# A nanobody against a flavin reductase-like protein

The surface this nanobody covers is a patch of beta strands and neighbouring loops, with a mix of aromatic, small and acidic side chains. It belongs to the target, a flavin reductase-like domain-containing protein from unclassified Chloroflexota. All structures and binding outcomes here are computed predictions, with no experiments behind them.

Target sequence: MTKINSAGVELIPFTSLDFRKTLGHFAAGVTTVTMVAKDGSYHGITVSSFTSVSLNPPLVLICIDKTTAAHTILPEAGAFCVNFLHENQVYLSNRFAGRDPERSFNDIPTYTAVTGAPVFAESLGFVDCRVVNSYDGGDHTIFLGEVVQLGVADPVMVDGEELSPLIYYKSKYRFLKPA

Starting nanobody sequence: QVQLVESGGGLVQAGGSLRLSCAASGRTGRFLPMGWFRQAPGKEREIVGAIFPRIRLKYYADSVRGRVTISRDYAQNTVYLQMNSLKPEDTAVYYCAAAFRGSVAGVHKPEQYDYWGQGTQVTVSS

Residues are numbered sequentially along each chain, not by an antibody scheme. Each mutant is made from the best design so far, called the template, and compared with it. Changes are always in the binder.

## Ser103Thr

Ser103 in CDR3 only grazes target Thr112. Could Ser103Thr cost the binder some of its predicted grip?

Result: Yes, the predicted grip loosens. The mutant has no reliable bound position, and so faint an original contact does not explain why.

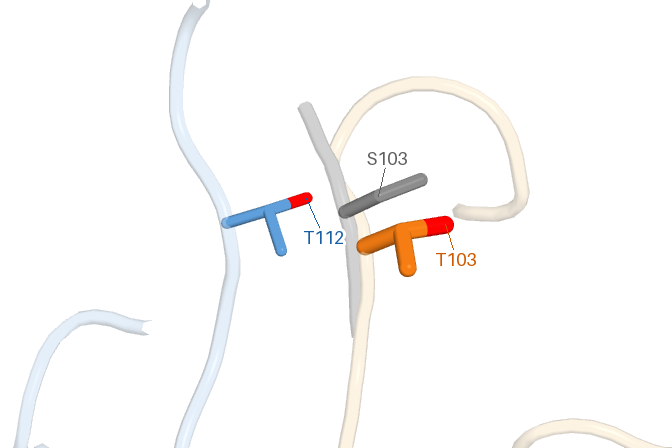
Ser103Thr beside target Thr112, with the old side chain gray, the new one orange and the target blue. In every panel, a dashed line is a polar contact in that particular model; only those that persist from model to model count as bonds in the text.

## Phe31Ala + Arg101Thr

Phe31 in CDR1 rests against target Ala121 and Glu122. Arg101 in CDR3 hydrogen-bonds to target Thr110 and the backbone of Phe105 and Ile108. Evaluate the effect of Phe31Ala + Arg101Thr on predicted affinity.

Result: Predicted affinity decreases, and the binder's placement becomes uncertain. Alanine lacks the ring and threonine lacks arginine's reach, so either could be responsible.

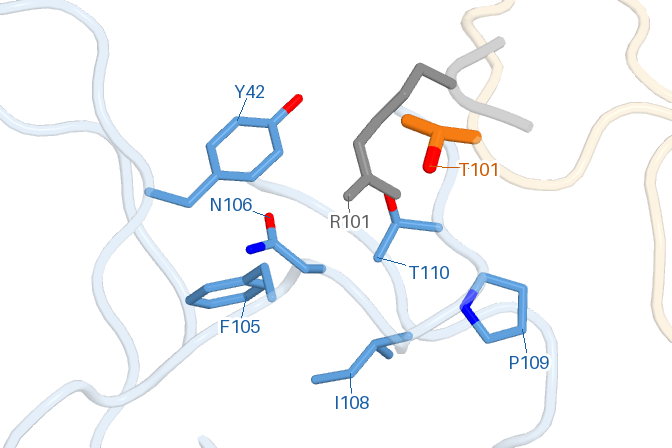
Arg101Thr with target Tyr42, Phe105, Ile108 and Thr110.

## Phe100Met

Phe100 in CDR3 lies across the target loop at Asp107, Ile108 and Pro109, and its backbone hydrogen-bonds to that of target Thr110. Is the Phe100Met mutant expected to keep, gain or lose binding?

Result: It is likely to lose binding, with no dependable complex predicted. Flexible methionine may cover this loop less well than a flat ring.

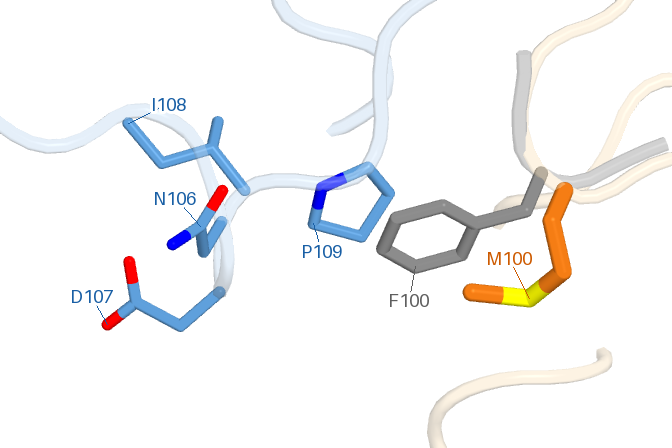
Phe100Met with target Asn106, Asp107, Ile108 and Pro109.

## Pro33Val

Pro33 in CDR1 sits against target Tyr111. What is your verdict on Pro33Val: a help, a hindrance or neither for predicted binding?

Result: A predicted hindrance, leaving the new contacts uncertain. Proline restrains the backbone and stacks well on aromatic rings, and valine may fill neither role.

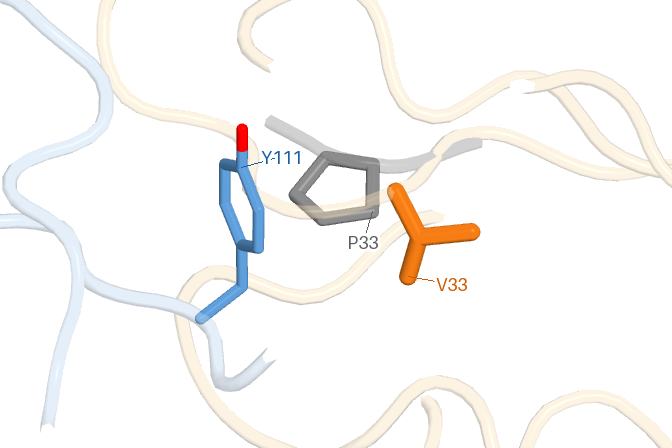
Pro33Val near target Tyr111, with the mutant overlaid on the template's pose.

## Pro53Ala

Pro53 in CDR2 also leans on target Tyr111 and hydrogen-bonds to it through the binder's backbone. Is the modelled interaction likely to be reinforced by Pro53Ala?

Result: No, it is predicted to be undermined, and no clear binding arrangement emerges. Alanine could still offer a backbone bond, so the missing ring or its rigidity is the likelier cause.

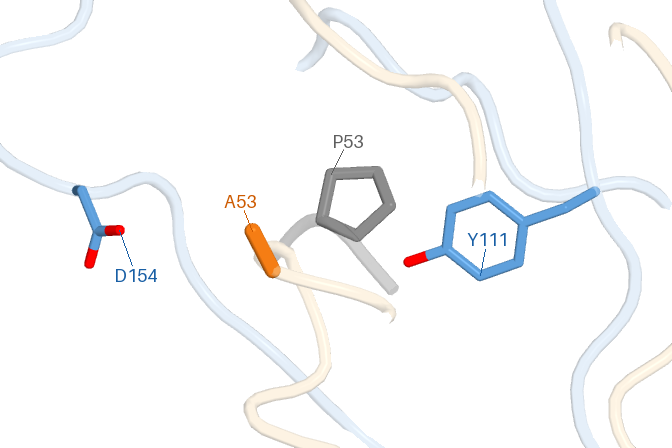
Pro53Ala near target Tyr111 and Asp154, with the mutant overlaid on the template's pose.

## Phe100Leu

Binder Phe100 covers target Asp107, Ile108 and Pro109 while pairing with the backbone of Thr110. Could Phe100Leu weaken the binder's predicted grip?

Result: Yes, the modelled grip loosens, and the binder cannot be placed with confidence. Since methionine also falls short, this loop seems to favor an aromatic face over hydrophobicity alone.

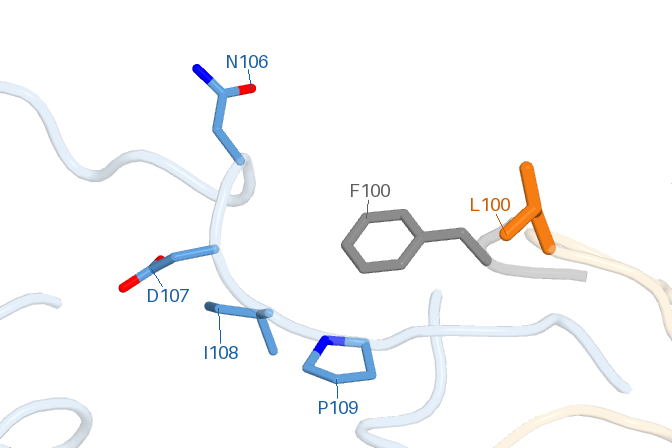
Phe100Leu with target Asn106, Asp107, Ile108 and Pro109.

## Phe31Leu + Leu32Ala

In CDR1, Phe31 touches target Ala121 and Glu122, and Leu32 touches target Pro109. Evaluate the effect of Phe31Leu + Leu32Ala on computed affinity.

Result: Computed affinity decreases, with no trustworthy structure to inspect. Both side chains shrink, probably giving up nonpolar contact, but their effects cannot be separated.

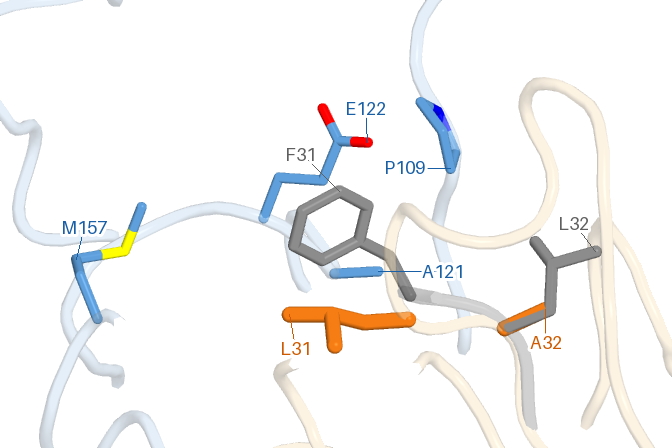
Phe31Leu + Leu32Ala with target Pro109, Ala121, Glu122 and Met157.

## Gly102Tyr + Val104Ala

Gly102 and Val104 in CDR3 both form backbone hydrogen bonds with the main chain of target Thr112, and Val104 also meets target Ala113. Would you expect Gly102Tyr + Val104Ala to keep, gain or lose binding?

Result: It is expected to lose binding, and its bound position is unresolved. Tyrosine may distort the backbone pairing, alanine may surrender contact with Ala113, or both.

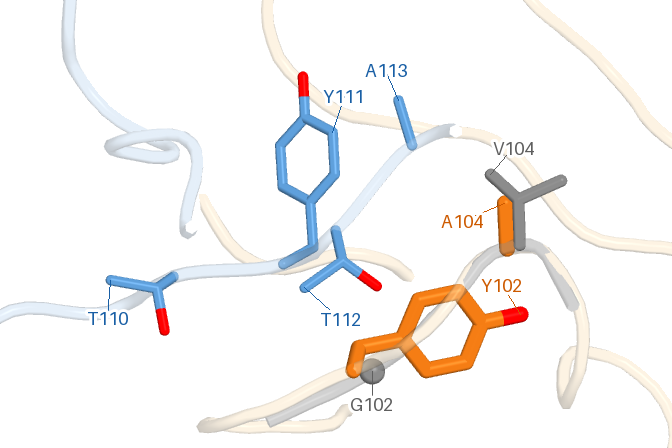
Gly102Tyr + Val104Ala with target Thr110, Tyr111, Thr112 and Ala113.

## Arg101Glu

Binder Arg101 hydrogen-bonds to target Thr110 and the main chain of Phe105 and Ile108. Is Arg101Glu a help, a hindrance or neither for predicted binding?

Result: A hindrance in the prediction, which yields no convincing complex. Glutamate's carboxylate cannot donate hydrogen bonds to backbone carbonyls as arginine does, a plausible reason for the loss.

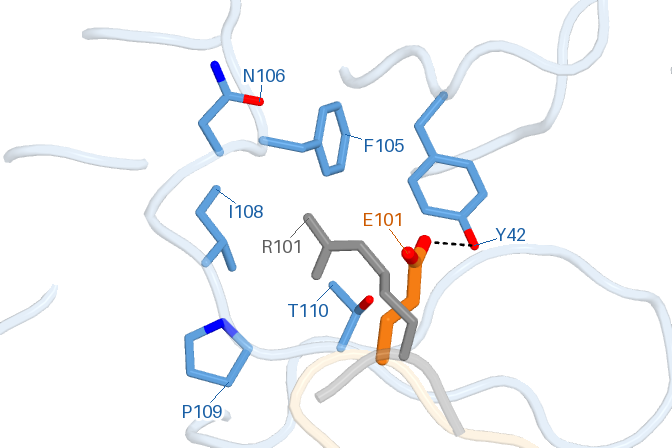
Arg101Glu with target Tyr42, Phe105, Ile108 and Thr110.

## Arg54Leu + Ala105Glu

Arg54 in CDR2 hydrogen-bonds to the target backbone at Ala121, Glu122 and Ser123, and lies against Glu122, Phe126, Gly151, Val152 and Ala153. Ala105 in CDR3 has no consistent target contact. Is Arg54Leu + Ala105Glu likely to reinforce the modelled interaction?

Result: Yes, it is predicted to be greatly reinforced, and this mutant becomes the template. Leu54 gives up arginine's hydrogen bonds but stays against target Phe126, Gly151, Val152 and Ala153, and its backbone now bonds to that of Val152. Leucine may suit this largely nonpolar site by filling it without burying a charge. Binder Glu105 makes no lasting contact, though its contribution cannot be ruled out because neither change is tested alone.

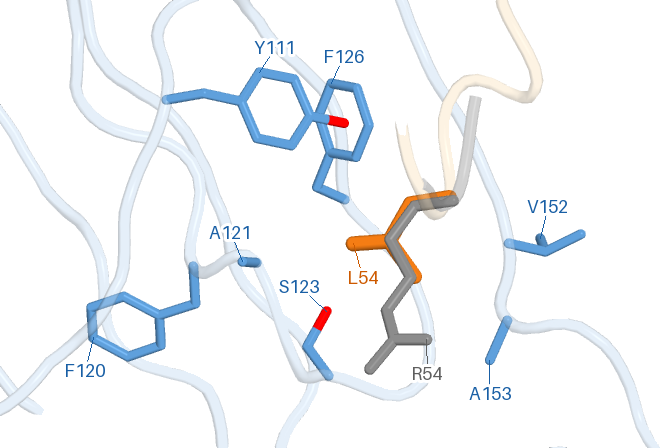
Arg54Leu with target Ala121, Ser123, Phe126, Val152 and Ala153.

## Leu54Ile

Binder Leu54 nestles against target Phe126, Gly151, Val152 and Ala153, with a backbone bond to Val152. Could Leu54Ile cost the binder some of its predicted grip?

Result: Yes, the predicted grip loosens. Isoleucine keeps those contacts and adds target Glu122, Ser123 and Gly125, so lost contacts are not the explanation. Its branch close to the backbone may crowd the site.

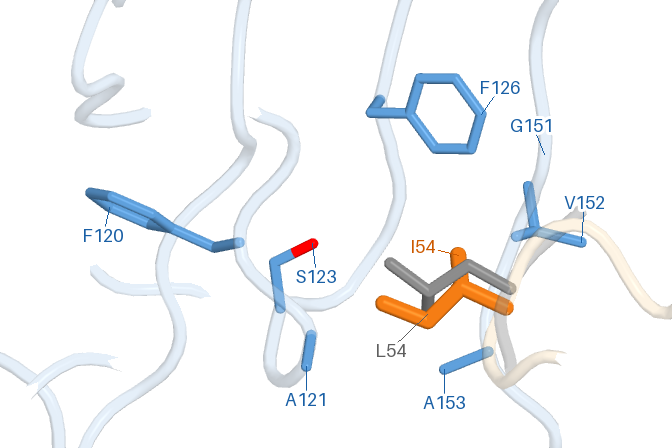
Leu54Ile with target Ser123, Phe126, Gly151, Val152 and Ala153.

## Phe100Met + Gly102His

In this template, binder Phe100 spans target Asn106 through Pro109 and pairs with the backbone of Thr110. Binder Gly102 pairs with the backbone of target Thr110 and Thr112. Evaluate the effect of Phe100Met + Gly102His on predicted affinity.

Result: Predicted affinity decreases sharply. The backbone pairing survives, but Met100 loses target Asn106 and Ile108. Binder Arg101 also loses its bonds to target Phe105 and Ile108 and now rests on target Tyr42. Changing both neighbours seems to displace the arginine, though neither change can be singled out.

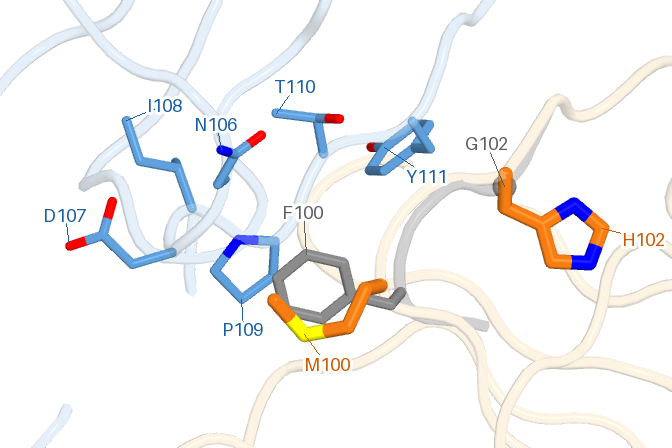
Phe100Met + Gly102His with target residues Asn106 through Tyr111.

## Ser103Gly

Binder Ser103 just brushes target Tyr111 and Thr112. Is the Ser103Gly mutant expected to keep, gain or lose binding?

Result: It is expected to lose binding. Gly103 brushes the same residues, but binder Val104 no longer rests on target Ala113. Extra flexibility may unsettle this part of CDR3.

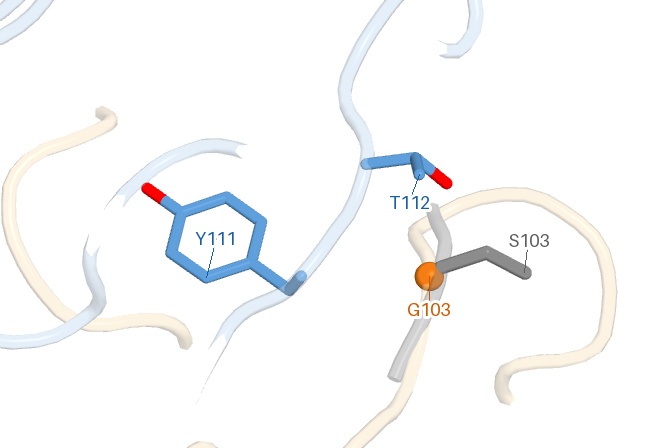
Ser103Gly with target Tyr111 and Thr112.

## Ser103Thr on the current template

With Leu54 and Glu105 in the binder, Ser103 lies at the fringe of target Tyr111 and Thr112. What is your verdict on Ser103Thr here: a help, a hindrance or neither for predicted binding?

Result: A predicted hindrance again. Thr103 skims only Thr112, a difference that explains little. With both glycine and threonine faring worse, serine may best support the loop's shape.

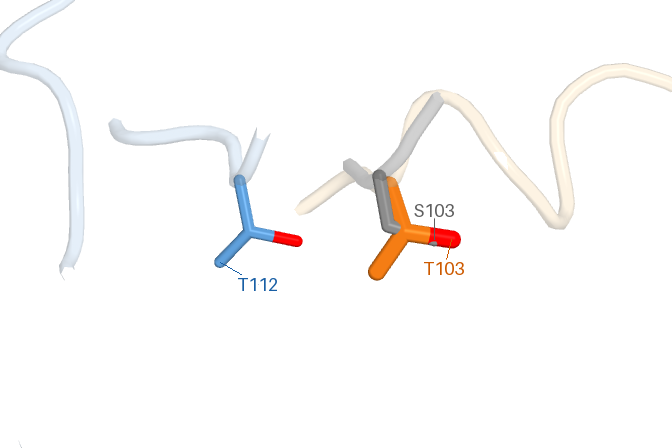
Ser103Thr beside target Thr112.

## Arg56Pro

In the template, Arg56 of CDR2 hydrogen-bonds to the backbone of target Val152 and Ala153. Is the modelled interaction likely to be reinforced by Arg56Pro?

Result: No, it is predicted to be undermined. Pro56 holds no regular contact with the target, and binder Ile55 loses touch with target Tyr111. Proline cannot donate hydrogen bonds and may also reshape the loop.

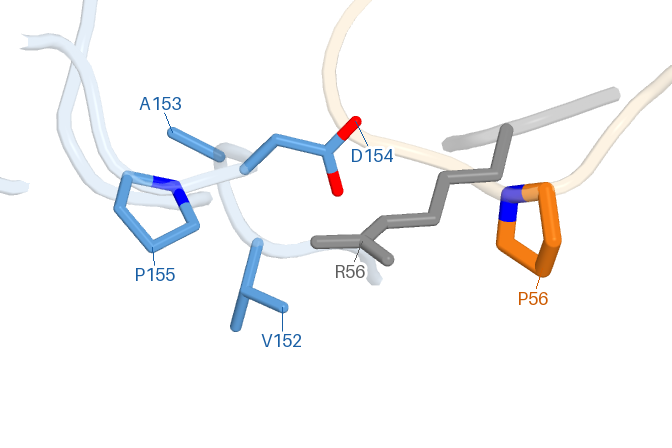
Arg56Pro with target Val152, Ala153, Asp154 and Pro155.

## Phe31Arg + Arg101Leu

Binder Phe31 rests on target Glu122, and binder Arg101 bonds to the backbone of target Phe105 and Ile108. Could Phe31Arg + Arg101Leu cost the binder some of its predicted grip?

Result: Yes, the predicted grip loosens greatly, leaving no credible bound arrangement. Leucine cannot replace arginine's hydrogen bonds, and any attraction between Arg31 and Glu122 apparently fails to compensate. Losing the ring of Phe31 may also contribute.

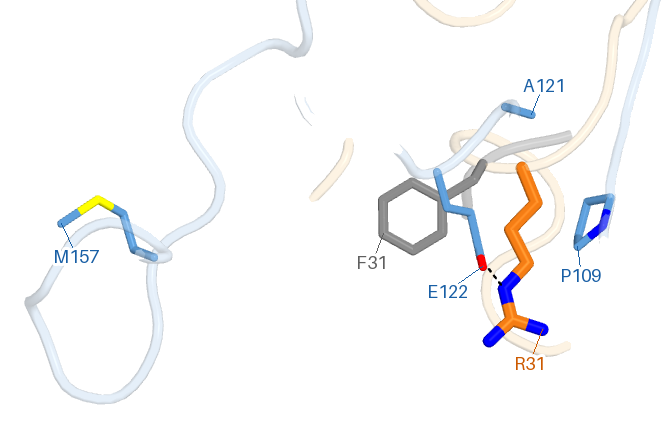
Phe31Arg with target Pro109, Ala121, Glu122 and Met157.

## Gly29Ala

Gly29 in CDR1 makes no sustained contact with the target. Evaluate the effect of Gly29Ala on predicted affinity.

Result: Predicted affinity increases, and this mutant becomes the template. Ala29 makes no sustained contact either, so the contacts do not explain the gain. Alanine may steady CDR1 by limiting its backbone freedom.

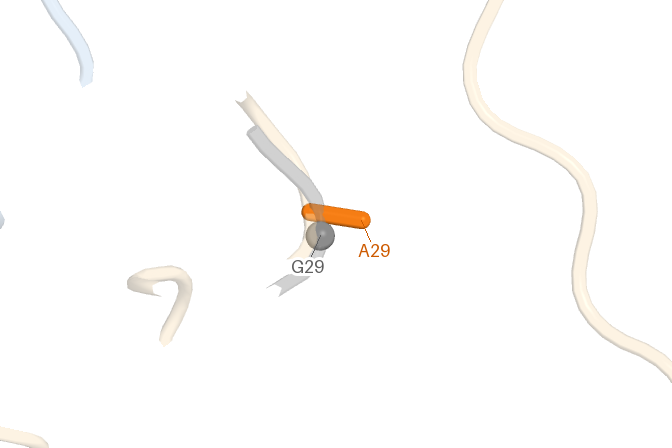
Gly29Ala, with no target residue near enough to be drawn.

## What this target wants from a binder

The best design overall carries Gly29Ala + Arg54Leu + Ala105Glu. It is predicted to bind far better than the start, with a confidently modelled interface.

Final nanobody sequence: QVQLVESGGGLVQAGGSLRLSCAASGRTARFLPMGWFRQAPGKEREIVGAIFPLIRLKYYADSVRGRVTISRDYAQNTVYLQMNSLKPEDTAVYYCAAAFRGSVEGVHKPEQYDYWGQGTQVTVSS

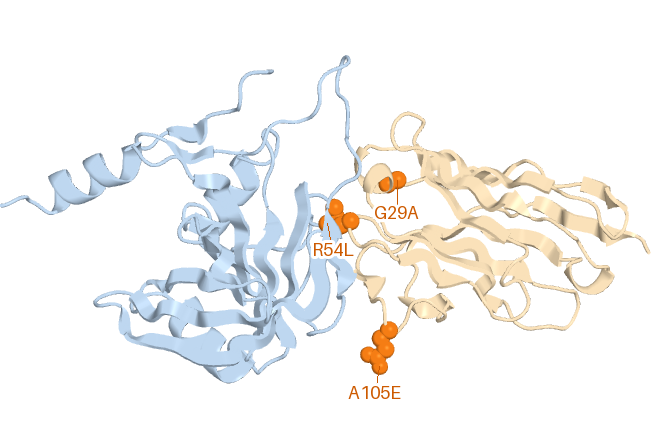
The whole final complex, with the target pale blue, the binder pale orange and the side chains of Gly29Ala + Arg54Leu + Ala105Glu as orange spheres.

The predictions favor a CDR3 whose backbone pairs with the target strand at Thr110 and Thr112. They prefer phenylalanine at binder position 100 to cover the adjoining loop, arginine at 101 to bond with that loop's backbone, and serine at 103. Gly102 and Val104 appear worth keeping, though neither is changed alone.

Around target Tyr111, they favor binder Pro33 and Pro53, joined there by Phe52 and Ile55. Beside target Phe126 and Val152, binder position 54 does best with leucine, introduced together with Glu105. Arginine is preferred to proline at 56, although its bonds are not among the final design's contacts. In CDR1, the favored design has alanine at 29, hydrophobic Phe31 and Leu32, and a salt bridge from Arg27 to target Glu122.

The predictions argue against replacing the interface prolines, removing the ring at 100 or the hydrogen-bond donors at 101, and putting beta-branched side chains at 54 or 103.